Researcher: Which surface of the target does this nanobody cover? The target is an Asp23 family protein from Micrococcus terreus.

Its sequence is: MTVTVDTPPLTSVDISSAWTTRMGRLARSASRAALVLPGVDAAEVQITGSPSAPVLHVDCAVRGADALDRVTERVTLSIVHSLEELIGVGFAERHITVRHVQLAC

The starting nanobody is: EVQLVESGGGLVQPGGSLRLSCAASGRTFDDGAMGWYRQAPGKGRELVAGIHLFLGITGYADSVKGRFTISRDNAKNTLYLQMNSLRPEDTAVYYCAFGEEITSSGRGLEDAYWGQGTLVTVSS

The predicted pose of the binder on its target:
């Protein structure tokens, strides 16, 4: 029953749960932050993967006549950069989907 | 509760500058977003500039981009709008807003906190 000194700072279970919780909170903040960008009407951000290889998912709905590639550029330059600075690791994958708000035809 | 008090409005000549301040009380700047909206006579409110308080992401209306700068001072709980190269069409009442969401469409603002507004008049 002699144990090594690995008890602090975290167990492997604690690290995974803490990371998932932090990414969930960060993703919710990023979803709201995207709304400040011109043209973005709704946004959903998720961060998955692992601490060494995080994966970004962004789904934005845009209103008005703005070109989707212009909005995609705003999202990429603002959201991705800010998140990578906070996480300290670049995203291993980025899945960015931008679409116009769906209206009845 | 959050209270927002705007100041810094006034009469200025075209090409001039003003700096608006929005002093917030009741909460620290921690998360959410703040923004400046303006309303000219007979017009609806429009988002002029917004900032996300945690991520620091900013957005500007096309009509003010390059002329206006939004910033904050977390130690003073104060939001600023530096307005340069002012034009007559910038004449409006400027409102500070704080909420979980600040949008150009105006969606989600029914739960936002608003100041009383400060008048900016740009005229020769």
């Amino acid at each position: 029953m002699t144990v090594t000194v690995d008890t602090p700072p975290l167990t492997s279970v604690d690290i995974s749960s803490a990371w998932t919780t932090r990414m969930g909170r960060l993703a919710r903040s990023a979803s709201r932050a995207a709304l400040v960008l011109p043209g973005v009407d709704a946004a959903e951000v998720q961060i998955t993967g692992s601490p060494s290889a995080p994966v970004l998912h962004v789904d934005c709905a845009v209103r008005g006549a703005d070109a989707l590639d212009r909005v995609t550029e705003r999202v990429t330059l603002s959201i991705v950069h800010s998140l990578e600075e906070l996480i300290g690791v670049g995203f291993a994958e980025r899945h960015i989907t931008v679409r116009h708000v769906q209206l009845a035809c | 509760e959050v209270q927002l008090v705007e100041s810094g409005g006034g009469l200025v000549q075209p090409g001039g500058s003003l700096r608006l301040s929005c002093a917030a009380s009741g909460r620290t700047f921690d998360d959410g977003a703040m923004g400046w909206y303006r309303q000219a006579p007979g017009k609806g409110r429009e988002l002029v500039a917004g900032i996300h308080l945690f991520l620091g992401i900013t957005g500007y209306a096309d009509s003010v981009k390059g002329r206006f700068t939004i910033s904050r001072d977390n130690a003073k709980n104060t939001l600023y709008l530096q307005m340069n190269s002012l034009r007559p069409e910038d004449t409006a009442v400027y409102y500070c807003a704080f909420g979980e969401e600040i949008t150009s469409s105006g969606r989600g603002l029914e739960d936002a906190y608003w100041g009383q507004g400060t008048l900016v008049t740009v005229s020769s």

Modeller: A largely helical surface: the target's stretch from Leu26 through Val36, the following loop, and the helix carrying Ile79, Ser82 and Leu86. Numbering is sequential along each chain rather than by an antibody scheme. All structures and outcomes here are computed predictions, untested by experiment.

Researcher: Would p.Glu100Trp in CDR3 leave the nanobody binding any differently?

Modeller: Yes, more weakly, by prediction. Tryptophan, like glutamate, only grazes target Arg32, so it may surrender a favourable charge without gaining packing. The starting design remains the incumbent, our best so far.

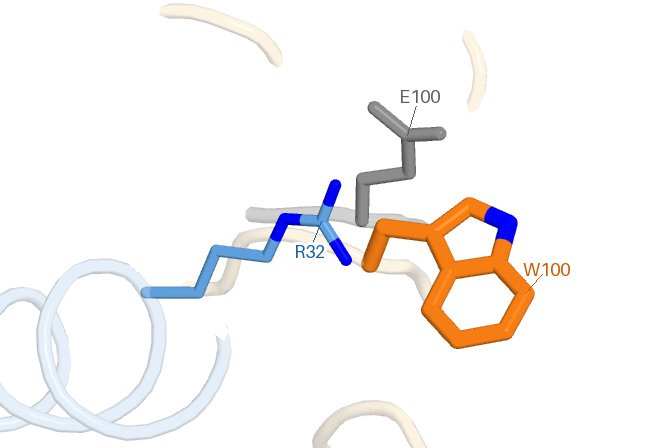
Mutation p.Glu100Trp beside target Arg32, with the old side chain gray, the new one orange and target residues blue. Only one of the repeated predictions is pictured each time, with dashes for its possible hydrogen bonds; the text follows the consensus of the predictions, so the two can differ.

Researcher: Does p.Glu100Asp strengthen or weaken the complex?

Modeller: Neither, in the model. Aspartate keeps the charge and the marginal contact with target Arg32, so the acid's length seems unimportant. The incumbent stays.

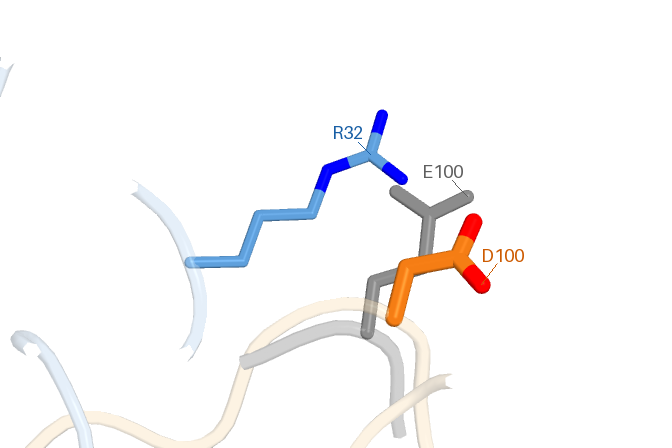
Mutation p.Glu100Asp beside target Arg32.

Researcher: Comment on whether p.Gly59Thr in CDR2 favours binding.

Modeller: It strongly disfavours predicted binding and is dropped. Glycine lies at the fringe of target Val36 and Pro38; with threonine, no reliable complex emerges. A side chain branching next to the backbone may fit poorly here.

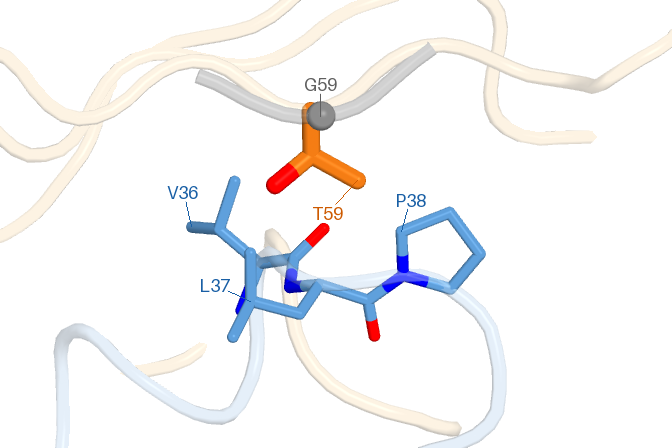
Mutation p.Gly59Thr, laid onto the earlier pose, near target Val36, Leu37 and Pro38.

Researcher: Suppose p.Ile57Val is introduced in CDR2. What happens?

Modeller: Predicted binding improves, making this the incumbent. Valine keeps isoleucine's packing against target Ala33, Leu37, Ser78 and Ile79, giving up Ser82. Framework Lys65 also no longer sits near the like-charged target Arg74. The smaller side chain may let the nanobody settle more comfortably.

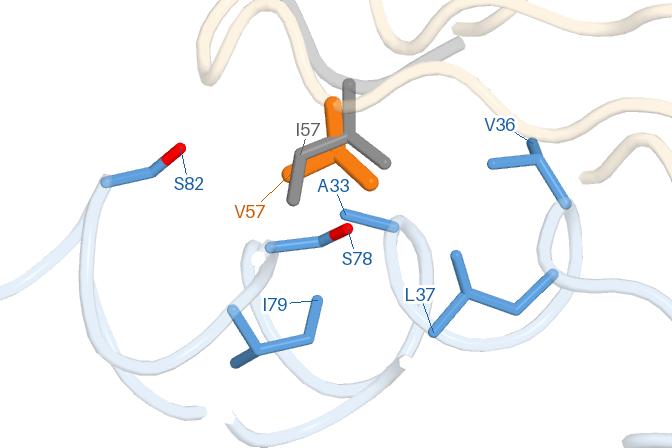
Mutation p.Ile57Val among target Ala33, Leu37, Ser78, Ile79 and Ser82.

Researcher: Would p.Gly50Ser/p.Glu100Trp/p.Glu101Tyr bind differently from the incumbent?

Modeller: Yes, more weakly, the model suggests, so none is kept. Ser50 in CDR2 adds a hydrogen bond to target Val36's backbone, both aromatics rest against target Arg32, and Tyr101 retains contact with target Leu35. However, binder His52 leaves target Ser29, and binder Asp62 loses a salt bridge to target Arg74. Those losses may outweigh the gains.

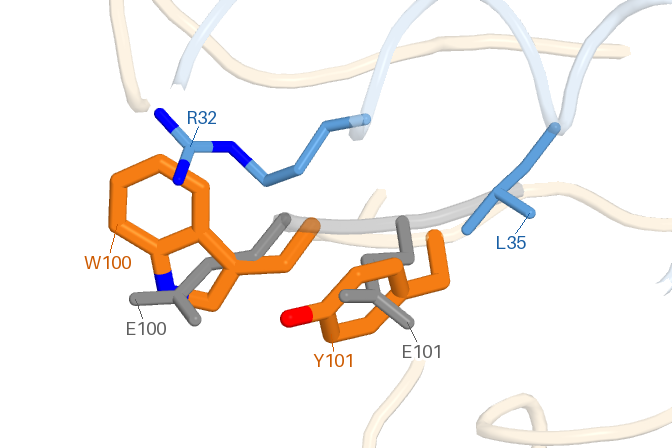
Mutations p.Glu100Trp and p.Glu101Tyr beside target Arg32 and Leu35.

Researcher: Does p.Phe54Leu/p.Glu101Tyr/p.Ser105Thr strengthen or weaken the complex?

Modeller: It strengthens the modelled complex and becomes the incumbent. In CDR2, Leu54 only brushes target Leu26 and Leu86, where phenylalanine packs, but neighbouring Leu55 gains target Ser82 and Leu83, including a backbone hydrogen bond to Ser82. Tyr101 spans target Arg32 and Leu35, while Thr105 stays peripheral. Better seating of Leu55 may offset binder Asp62 losing its salt bridges to target Arg70 and Arg74, though no single mutation can be credited.

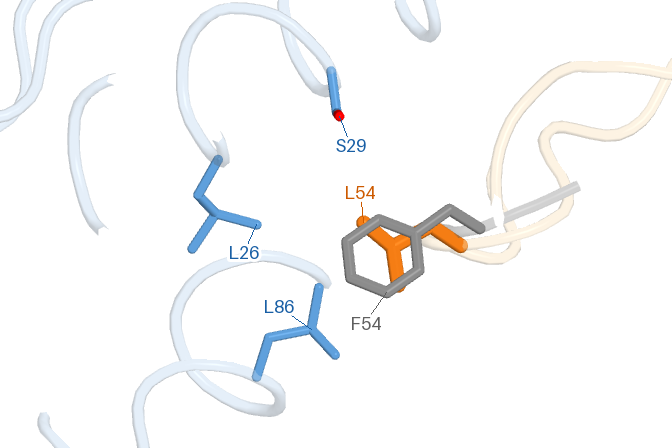
Mutation p.Phe54Leu near target Leu26, Ser29 and Leu86.

Researcher: Does p.Ile102Leu/p.Thr103Ala/p.Thr105Ile in CDR3 favour or disfavour binding?

Modeller: It disfavours predicted binding, and the incumbent stands. Leu102 loosens isoleucine's hold on target Val36, Ala103 loses threonine's packing on target Leu35, and Ile105 makes no lasting contact. Binder Ser104's backbone hydrogen bond to target Leu35 also goes, suggesting a looser loop.

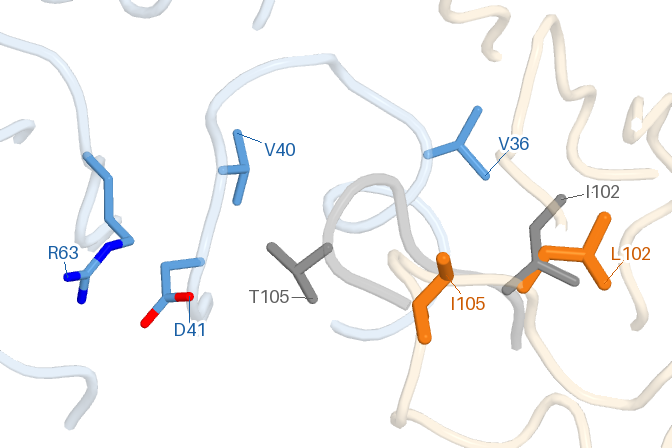
Mutations p.Ile102Leu and p.Thr105Ile near target Val36, Val40, Asp41 and Arg63.

Researcher: Suppose the binder takes p.Ala33Met/p.Leu55Ile/p.Arg107Lys.

Modeller: Binding is expected to weaken, so these are set aside. Met33 in CDR1 adds packing against target Arg32, Ala33 and Val36, but Ile55 loses target Ser82 and Leu83, hydrogen bond included. Lys107 gives up a faint contact with target Asp41. Isoleucine's branching may suit this site less well than leucine's.

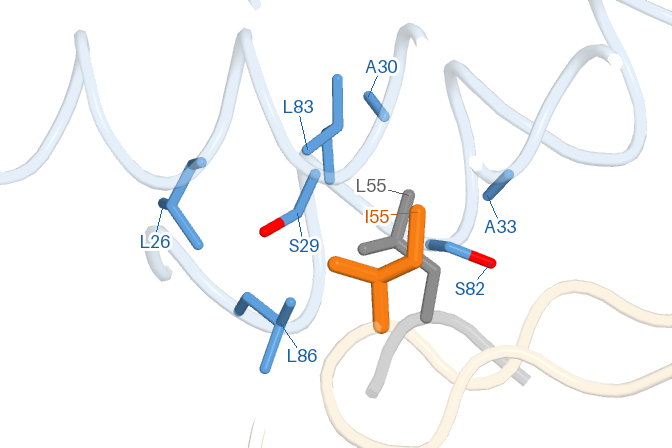
Mutation p.Leu55Ile among target Ser29, Ala30, Ala33, Ser82, Leu83 and Leu86.

Researcher: Would p.Asp31Gly/p.Ala33Lys/p.Ser104Tyr change binding?

Modeller: Yes, it is predicted to be far weaker, and the incumbent stays. There, Asp31 in CDR1 hydrogen-bonds to target Ser29, binder Ala33 skims target Val36, and Ser104 pairs backbones with target Leu35. The variant has no dependable pose, so contacts cannot identify the culprit.

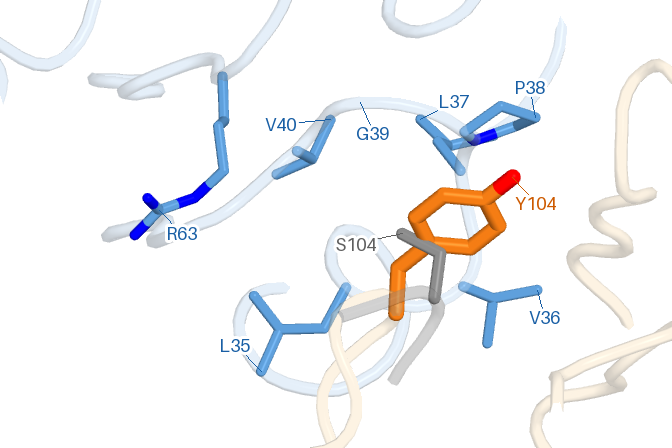
Mutation p.Ser104Tyr near target Leu35, Val36, Leu37 and Pro38.

Researcher: Does p.Leu54Arg/p.Leu55Tyr/p.Tyr101Phe strengthen or weaken the complex?

Modeller: It greatly weakens the predicted complex and is discarded. Arg54 finds no stable partner on this hydrophobic patch. Tyr55 reaches target Leu26 and hydrogen-bonds to Ser29, but abandons Ala30, Ala33, Ser82 and Leu83. Phe101 keeps target Arg32 but loses Leu35, and binder Asp31 loses its hydrogen bond. The damage looks widespread.

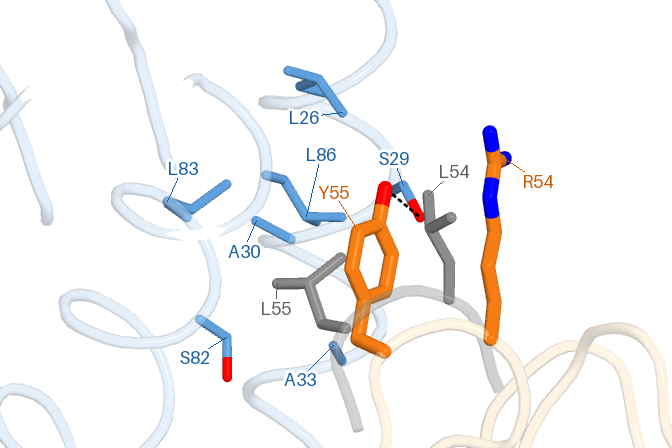
Mutations p.Leu54Arg and p.Leu55Tyr near target Leu26, Ser29, Ser82 and Leu86.

Researcher: Comment on whether p.Asp31Ala/p.Val57Phe/p.Glu100Ser favours binding.

Modeller: It heavily disfavours modelled binding, yielding no trustworthy pose, so nothing carries forward. Alanine cannot make Asp31's hydrogen bond to target Ser29, and phenylalanine may crowd valine's place against target Ala33, Leu37 and Ser78. Serine replaces a glutamate only marginally touching target Arg32. Their effects cannot be separated.

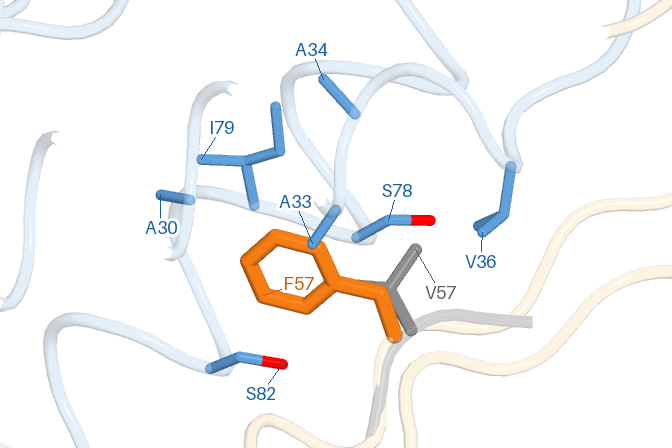
Mutation p.Val57Phe among target Ala33, Val36, Ser78, Ile79 and Ser82.

Researcher: What if p.Leu55Tyr/p.Thr58Val/p.Gly59Phe is introduced?

Modeller: Predicted binding weakens, leaving the incumbent in place. Tyr55 packs broadly and hydrogen-bonds to target Leu26's backbone, but loses leucine's bond to target Ser82. Val58 stays marginal. Phe59 now leans on target Val36, so size alone cannot explain threonine's result there. Meanwhile binder His52, Val57 and Ile102 each lose packing.

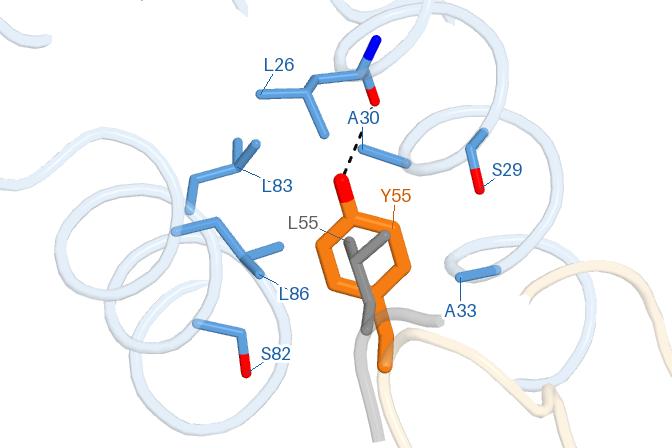
Mutation p.Leu55Tyr among target Leu26, Ser29, Ser82, Leu83 and Leu86.

Researcher: Would p.Leu55Tyr alone bind differently from the incumbent?

Modeller: Yes, more weakly in the model, so leucine stays. Tyrosine keeps leucine's packing partners and trades the target Ser82 hydrogen bond for one to Leu26's backbone. Despite some gains elsewhere, binder Val57 loses target Ala33 and Ser78, and Ile102 loses target Val36. The larger ring probably displaces other binder residues.

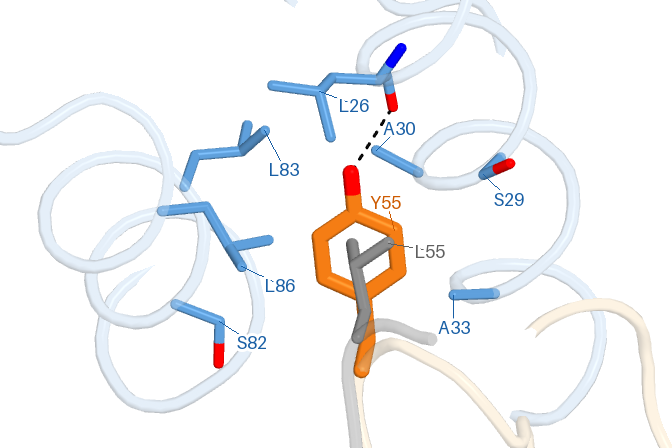
Mutation p.Leu55Tyr among target Leu26, Ala30, Ala33, Ser82 and Leu86.

Researcher: Does p.Gly50Ser/p.Glu100Trp/p.Ser104Tyr strengthen or weaken the complex?

Modeller: It strengthens the computed complex and becomes the incumbent. Ser50 hydrogen-bonds to target Val36's backbone, Trp100 packs against target Arg32, and Tyr104 exchanges the backbone bond to target Leu35 for packing across Val36, Leu37 and Pro38. Binder His52 gains a bond to target Ser29's backbone and Leu55 reaches target Ile79, although Val57 and Ile102 shed some packing. Each mutation also appears in an earlier, weaker variant, so context seems to matter.

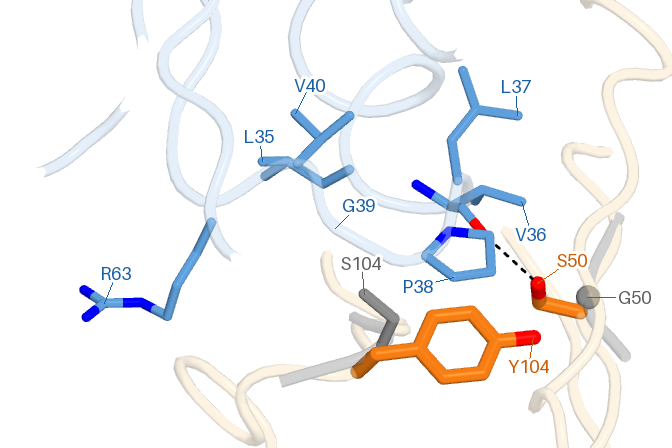
Mutations p.Gly50Ser and p.Ser104Tyr near target Leu35, Val36, Leu37 and Pro38.

Researcher: Does p.Ser50Phe favour or disfavour binding?

Modeller: It sharply disfavours predicted binding, and serine stays. No credible pose emerges. Phenylalanine cannot make serine's hydrogen bond to target Val36, but glycine manages without it, so bulk is the likelier problem.

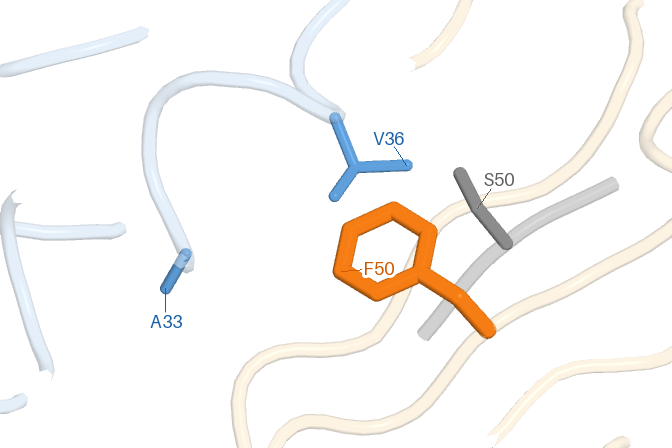
Mutation p.Ser50Phe near target Ala33 and Val36.

Researcher: Suppose p.Asp31Ile is introduced. What happens?

Modeller: Binding is predicted to weaken greatly, so the incumbent holds. Isoleucine merely grazes target Ser29, where aspartate makes a hydrogen bond. Binder Leu54 also loses target Leu86, and Leu55 loses target Ile79. That polar contact may help position the interface, consistent with the poor results for variants containing glycine or alanine here.

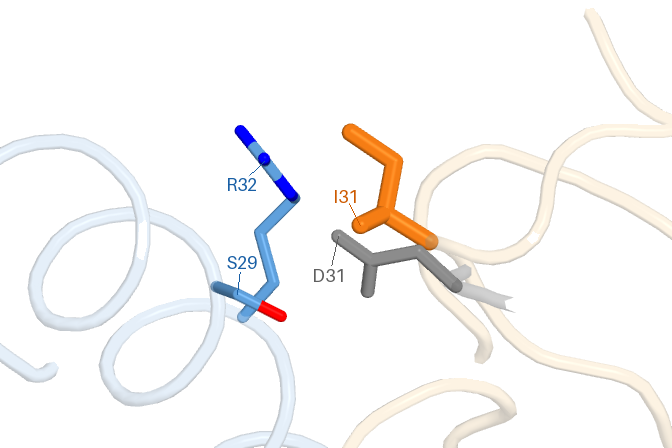
Mutation p.Asp31Ile near target Ser29 and Arg32.

Researcher: Which design is best overall?

Modeller: The one carrying p.Gly50Ser/p.Phe54Leu/p.Ile57Val/p.Glu100Trp/p.Glu101Tyr/p.Ser104Tyr/p.Ser105Thr, predicted to bind far better than the start, with a confidently modelled interface.

Its sequence is: EVQLVESGGGLVQPGGSLRLSCAASGRTFDDGAMGWYRQAPGKGRELVASIHLLLGVTGYADSVKGRFTISRDNAKNTLYLQMNSLRPEDTAVYYCAFGWYITYTGRGLEDAYWGQGTLVTVSS

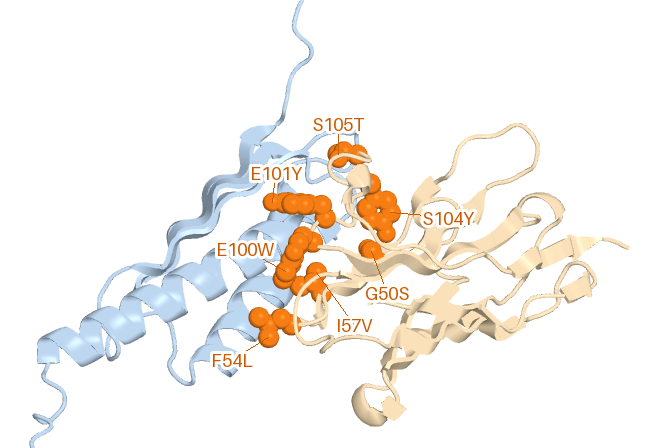
The whole final complex, target pale blue and binder pale orange, with side chains differing from the start as orange spheres.

Researcher: What does this target want from a binder?

Modeller: The predictions favour a compact hydrophobic CDR2: Leu55 against the target's helices around Ala30, Ala33, Ile79 and Leu83, with Leu54 by target Leu86 and Val57 by target Leu37. Around it they favour hydrogen bonds from Asp31 and His52 to target Ser29, and from a small Ser50 to target Val36. In CDR3, Trp100, Tyr101 and Tyr104 cover the target from Arg32 to Pro38, with Thr103 on target Leu35. These aromatics are favoured only in combinations; Trp100 alone weakens the starting design's predicted binding.

The predictions argue against replacing binder Asp31 with a nonpolar residue, and against bulk at 50, tyrosine at 55 or threonine at 59. Arginine at 54, isoleucine at 55, phenylalanine at 57 and lysine at 33 are also suspect, though seen only alongside other mutations.